Nanobody variants against a toxin from Actinomycetaceae

The starting design is a nanobody that sits with its CDR2 and CDR3 loops against the strands and neighbouring helices of its target, the toxin component of a toxin-antitoxin system from Actinomycetaceae. All structures and outcomes described here are computed predictions, and none comes from an experiment.

Target sequence: MRFEFTDSADKHGIPHADAEYAVMHHVDYEILHPRRPGEQSFMFVGLPHALARRYLEVGVAVDGRGRRIVFHAMEVTDLYRHLLPPTDQ

Starting nanobody: EVQLVESGGGVVQPGGSLRLSCAASGFPVSDYSVYWYRQAAGIERELIAAIIFERLPLYVDSVKGRFTISRDNSENTMYLQMNSLRAEDTGLYYCARTVPGLGSGGRISHRTGSWGQGTLVTVSS

Co-folded model of the target and the binder:
């Protein structure tokens, strides 16, 4: 499974491996409105690695050809903090 | 009434294969994200595989390339094909689905919430 990254996903300096780990080990997600027709988009929340203490929010789109595109990655914001386990909110 | 019933567990030697089934009732599996978790003795239940909504299969590194999650919408059943089994795969295997909730900005969040009873897999020589 391979993820492609947009320029917007790099904006906040999150290493690609950390964003991928957070998606693969997410604690929760929301379905987002599609960014383009024919896409499905998700906001995942998860840790960037097993020993991390800070959660990431990672936006992923799946297009009509099955490409997996990370369009957003940063430390979790107040908009998505409700997706964290209660003990980490 | 939502129900998830796991089956297909058993005793197998290292290198062997098993196929687990998760029969669902009270909801169509096609409408939810579905998950397999496992729980070894003395540790917390861990996510191992998922199908996120319709399109996105996910696997943790420890099972990637060995396990395959799938679903059959006509049978309303989810599966976990487990190949190249190892002793560390021993544990109780649970299927789960998401529970939709109201998220930030009116979007629906998808948390894991509904669980089966589990099926035991024992890998021993």

Residues are numbered sequentially along each chain, without an antibody numbering scheme. In CDR2, I52, F53 and L56 cover a hydrophobic patch around target F42 and F44, while L58 rests on target V23 and M24. S33 in CDR1 hydrogen-bonds to target Y29. In CDR3, H110 pairs its backbone with that of the same tyrosine, R111 forms a salt bridge with target D28, and S104 meets target L79 and H82. This design is the first lead, and each variant is built on and compared with the current lead.

The edit L56Q makes predicted affinity much lower. The leucine lies against target F44 and R68, whereas the glutamine variant cannot be placed reliably on the target. A polar amide is probably a poor substitute for hydrocarbon beside a phenyl ring.

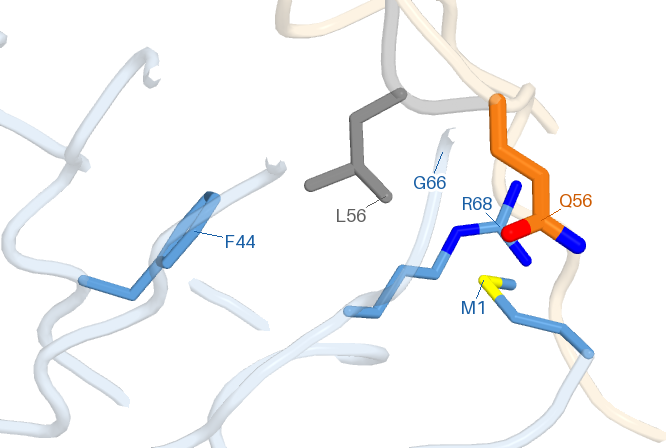
L56Q is laid onto the earlier pose near target M1, F44 and R68, with the old side chain gray, the new one orange and target residues blue. The close-ups each come from a single predicted structure, whose polar contacts are dashed; the discussion ignores those that don't recur across predictions.

With Y59R, in CDR2, predicted affinity is lower. The tyrosine only grazes target M1 and M24, and the variant has no dependable docked structure, so the contacts do not explain the loss.

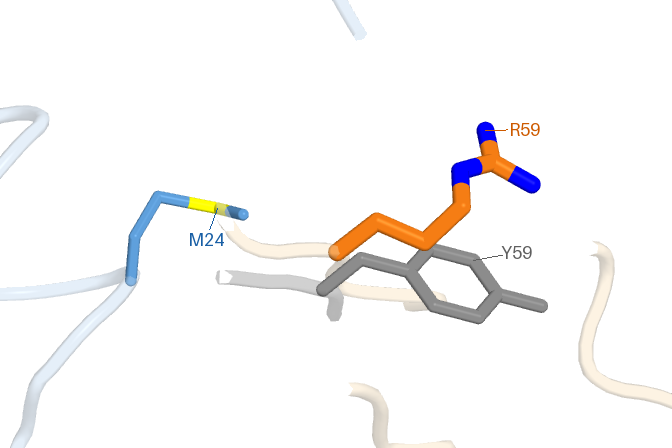
Y59R is shown beside target M24.

L56Q+H110Y gives much lower predicted affinity. In the lead, H110 lies against target Y29 and I31, but how the tyrosine would sit is unknown because the variant's placement is uncertain. L56Q is already very costly alone, so little can be concluded about H110Y.

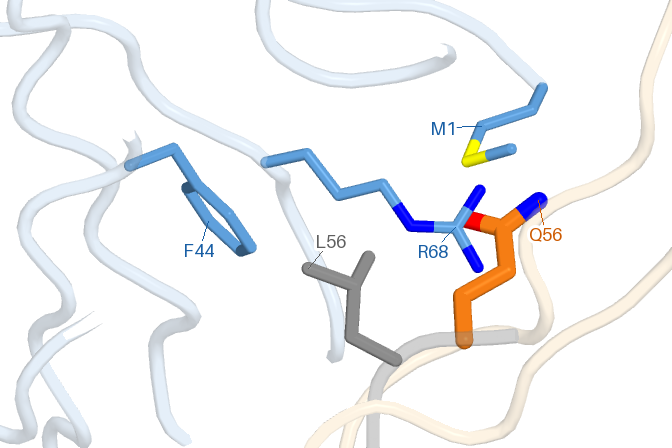
L56Q is overlaid on the earlier pose with target M1, F44 and R68.

For L56Q+S104I, predicted affinity is again much lower. Isoleucine cannot make the serine's side-chain hydrogen bond to the backbone of target L79, and no clear binding arrangement emerges. Here too, the glutamine could account for the loss by itself.

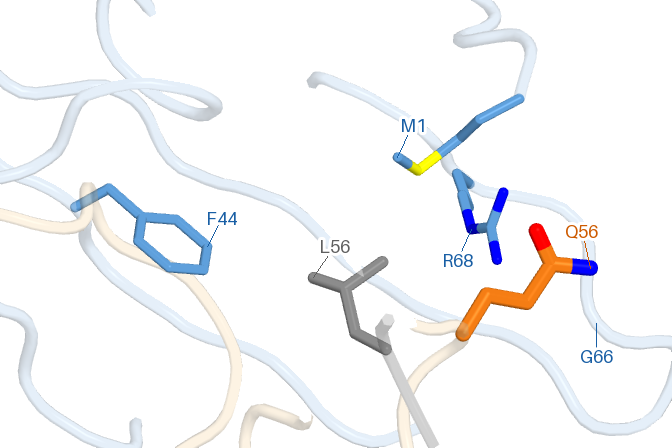
L56Q is superimposed on the earlier pose among target M1, F44, G66 and R68.

S33I+H110M lowers predicted affinity. Both original residues engage target Y29, and the edits remove the hydroxyl that bonds to it and the imidazole ring that lies against it. Disturbing the surroundings of this tyrosine is a plausible cause, although the variant's pose is unresolved and the edits cannot be separated.

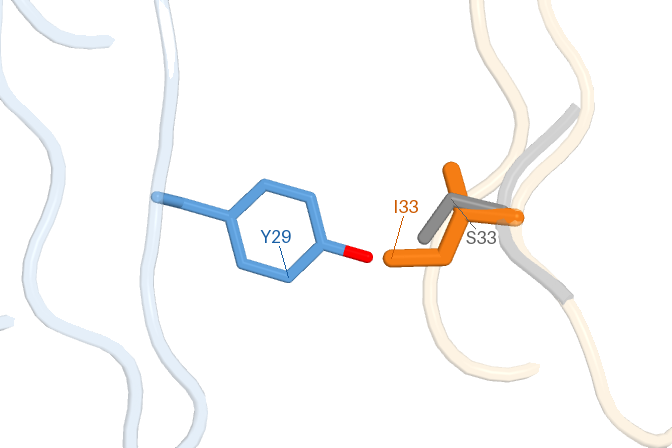
S33I is laid onto the earlier pose next to target Y29.

Under R107Y, in CDR3, predicted affinity is lower. The arginine contacts target L32 and hydrogen-bonds to target Y80. A rigid aromatic side chain may not reproduce its reach, but there is no trustworthy pose in which to check this.

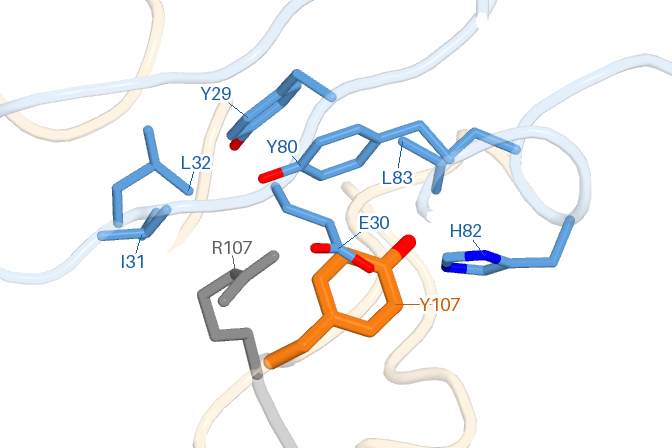
R107Y is overlaid on the earlier pose near target E30, L32, Y80 and H82.

P57I+G103H gives much higher predicted affinity and becomes the current lead. In CDR2, the proline's contact with target R68 gives way to a hydrogen bond from the I57 backbone, plausibly because isoleucine has the amide hydrogen that proline lacks. In CDR3, H103 settles against target H82, which the glycine only skims. Elsewhere, binder Y35 gains contact with target H26, binder E54 bonds to target Q40, and binder K64 bonds to the backbone of target M1. Either edit, or both, may be responsible.

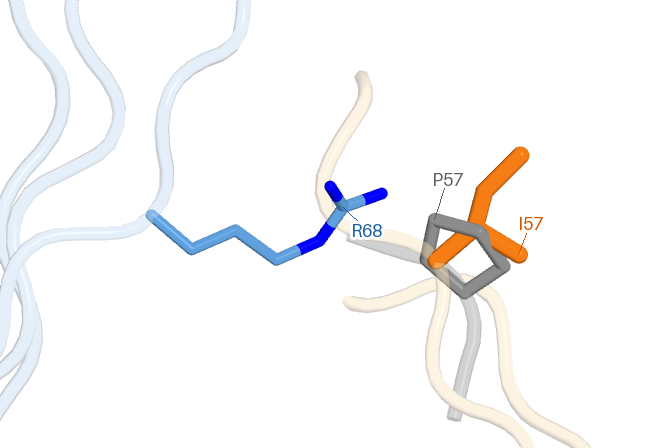
P57I is shown with target R68.

With T98I+T112V, both in CDR3, predicted affinity is much lower. T98 only brushes target Y29, and neither T112 nor the new side chains hold a lasting contact. Binder S33, however, no longer rests against target Y29, and binder E54 loses its bond to target Q40. The effect may therefore be indirect, through the shape of the loop.

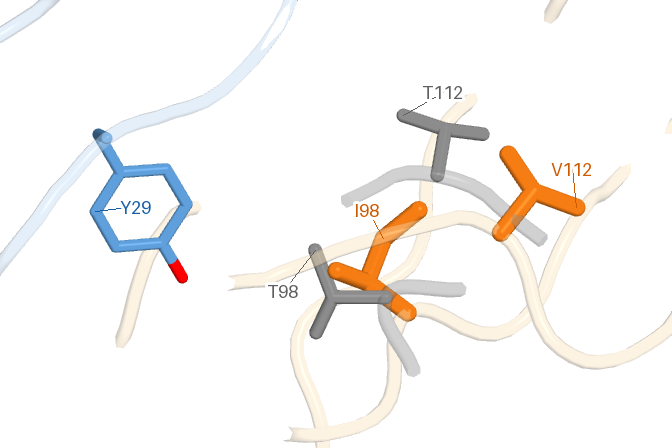
T98I+T112V is shown with target Y29.

R107P leaves predicted affinity much lower. In the current lead, the arginine forms a salt bridge with target E30 and bonds to the backbone of target L79. Proline does neither and only grazes target V27. The pose shifts, and although new backbone bonds form, H110 loses its bonds to target D28 and Y29, and H103 leaves target H82. Proline probably reshapes CDR3 as well as removing the charge.

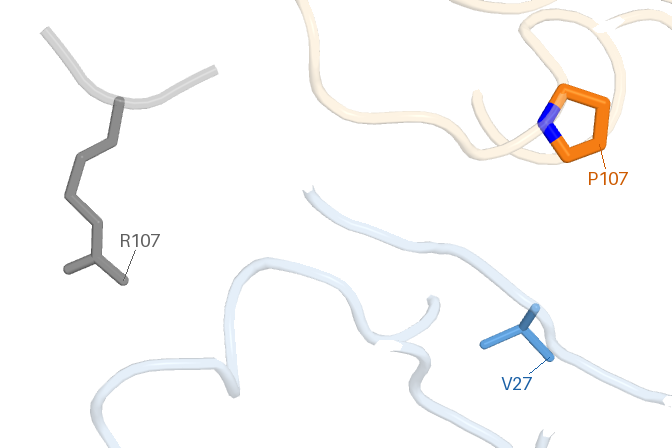
R107P is shown near target V27, with the old binder laid onto the new pose.

For F53G+T112P, predicted affinity is higher, and both edits are carried forward. Glycine gives up the phenylalanine's close contacts with target I31, Q40 and F42, and the proline only lightly meets target H26 and V27, so the edited residues' own contacts do not explain the gain. Binder T98 and R111 do close in on target Y29 and D28, respectively. Altered backbone flexibility may help the loops seat, but neither edit is tested alone.

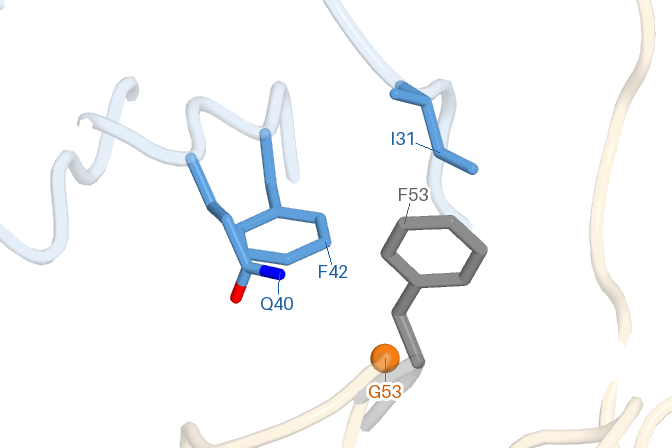
F53G is shown with target I31, Q40 and F42.

T98W+H110S results in much lower predicted affinity. The tryptophan keeps contact with target Y29 and adds a hydrogen bond to target D28, but S110 retains none of the histidine's interactions with target D28, Y29 and I31. The pose shifts and H103 parts from target H82. Serine could in principle make the same backbone bonds, so their loss suggests that one or both edits displace the loop.

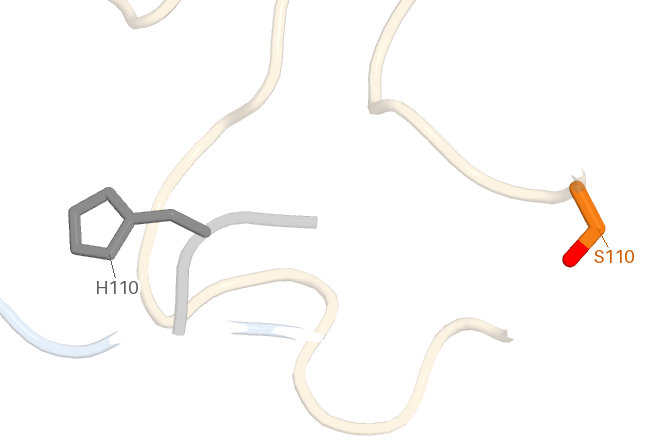
H110S is shown with the old binder laid onto the new pose and no target residue near enough to draw.

With L58F+R111D, predicted affinity is much lower. In the lead, L58 fits against target M1, V23 and M24, and R111 pairs with target D28. The variant cannot be positioned with confidence. Aspartate would be expected to repel target D28, and phenylalanine may crowd the leucine's site, but their shares are unknown.

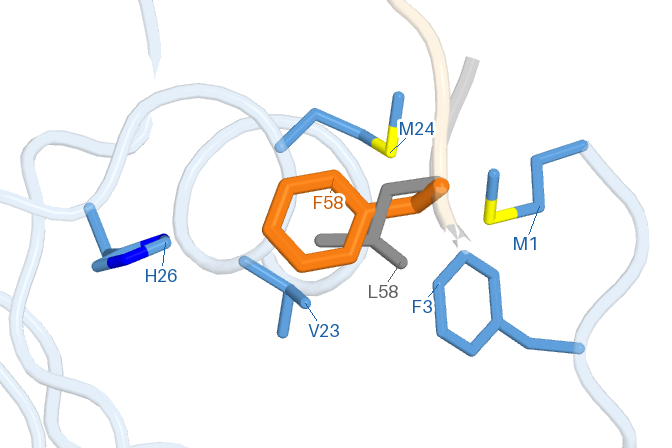
L58F is shown among target M1, F3, V23, M24 and H26.

G101R, in CDR3, yields higher predicted affinity and becomes the current lead. The glycine has no stable contact, whereas the arginine forms a salt bridge with target D28. Binder S109 also bonds to that aspartate, and P112 settles against target H26, although R107, H110 and R111 give up some of their interactions. Because the edit is made alone, the gain belongs to it, most likely through the added charge pairing.

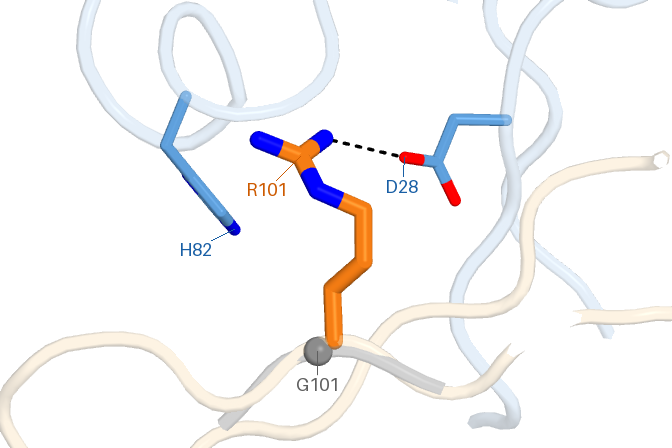
G101R is shown with target D28 and H82.

Y59F+T98M makes predicted affinity much lower. Like the tyrosine, F59 only skims target M1 and M24, while M98 has a looser contact with target Y29 than the threonine does. Binder L47 and L58 both lose target M24, and P112 loses target H26. Modest local changes seem to unsettle the wider fit, though it is unclear which edit does so.

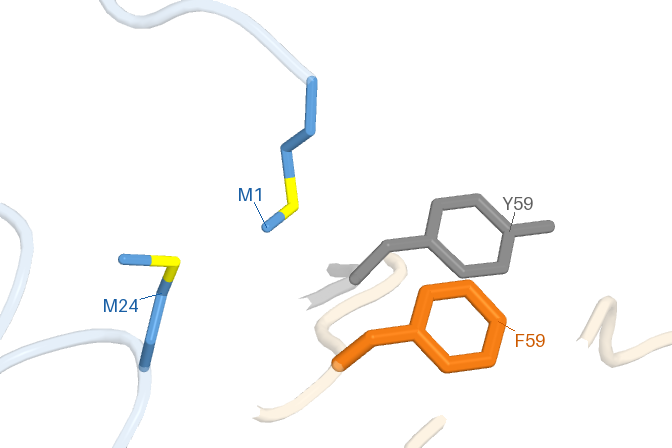
Y59F is shown beside target M1 and M24.

For E54T+R107A, predicted affinity is lower. T54 still hydrogen-bonds to target Q40, but alanine loses the arginine's salt bridge to target E30 and its bond to the backbone of target L79. This agrees with the earlier losses at position 107, without excluding a contribution from E54T.

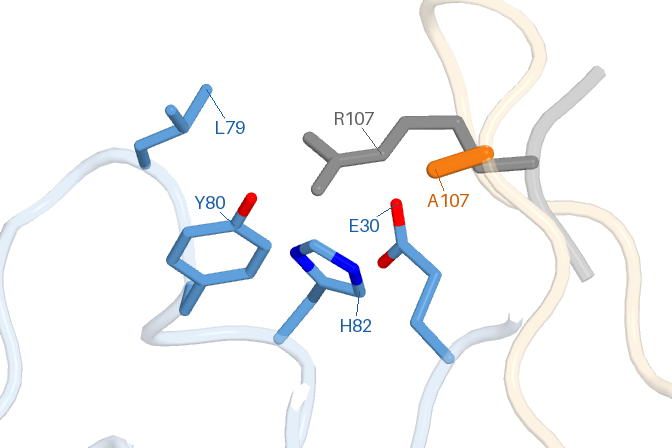
R107A is shown with target E30, L79, Y80 and H82.

L56F+Y59G leaves predicted affinity about the same, and the current lead is retained. Phenylalanine keeps the leucine's contacts with target F42, F44, V62 and R68 and extends to target F3 and V60, while neighbouring binder R55 loses its hold on target V62. G59 stays at the margin of the interface. The pocket appears to accept a phenyl ring, although opposing effects of the edits could be cancelling.

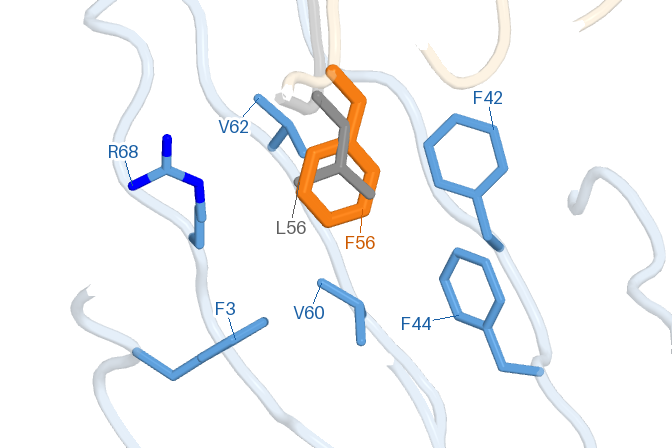
L56F is shown among target F3, F42, F44, V60, V62 and R68.

With L56E+R101L, predicted affinity is much lower. Glutamate gains a salt bridge with target R68 but withdraws from target F42 and F44, and L101 loses the salt bridge with target D28. The new ion pair apparently cannot repay the combined loss of hydrophobic burial and of the existing one.

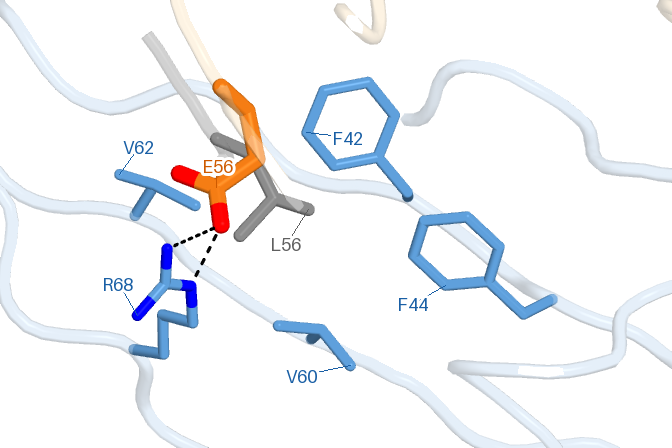
L56E is shown with target F42, F44, V60, V62 and R68.

L56W+R107K gives much lower predicted affinity. Tryptophan reaches further across the pocket, to target M1, F3, V23 and V60, but binder R55 loses target V62 and binder L47 loses target M24. Lysine keeps the bond to the backbone of target L79, yet touches target E30 without forming a salt bridge. An oversized ring, the lost charge pair or both could be responsible, and the broader contact does not compensate.

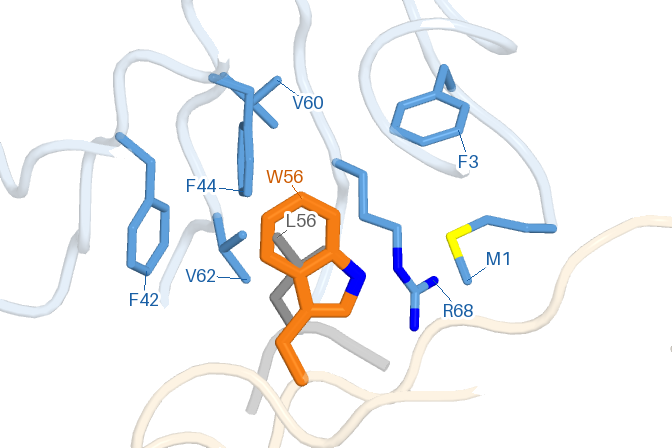
L56W is shown among target M1, F3, F42, F44, V60, V62 and R68.

The best design overall is the lead carrying F53G+P57I+G101R+G103H+T112P. Its predicted affinity is much higher than that of the starting design, and its interface is modelled with confidence.

Final nanobody: EVQLVESGGGVVQPGGSLRLSCAASGFPVSDYSVYWYRQAAGIERELIAAIIGERLILYVDSVKGRFTISRDNSENTMYLQMNSLRAEDTGLYYCARTVPRLHSGGRISHRPGSWGQGTLVTVSS

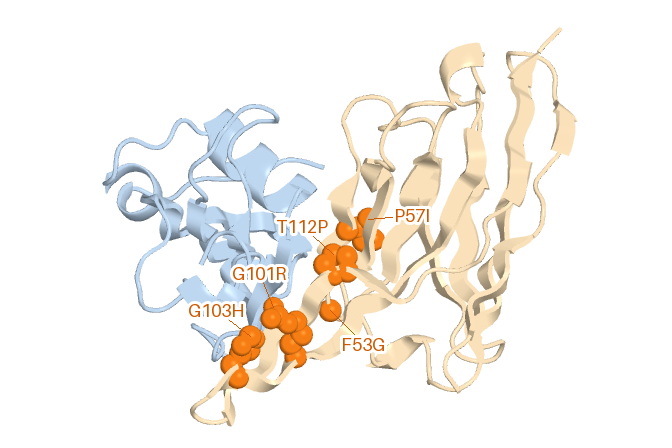
The whole final complex is shown with the target pale blue, the binder pale orange and the side chains that differ from the start as orange spheres.

Against this target, the predictions favor a hydrophobic anchor in CDR2 combined with positive charge in CDR3. Binder I52 and L56 cover target F42 and F44, and L58 covers target M1, V23 and M24. Position 56 suits leucine and perhaps phenylalanine. Arginines at binder positions 101 and 111 pair with target D28, and the arginine at 107 pairs with target E30. Binder S33, T98 and H110 surround target Y29, with H110 supplying backbone pairing to the target strand. Isoleucine at 57 with histidine at 103, and glycine at 53 with proline at 112, are supported only as pairs.

The predictions disfavor glutamine at binder position 56, arginine at 59, and replacement of R107, especially by proline. Evidence from combined edits also counts, less firmly, against glutamate or tryptophan at 56, larger residues at 98, an acid at 111 and replacement of H110. A new contact is best judged by whether the rest of the predicted interface stays seated around it.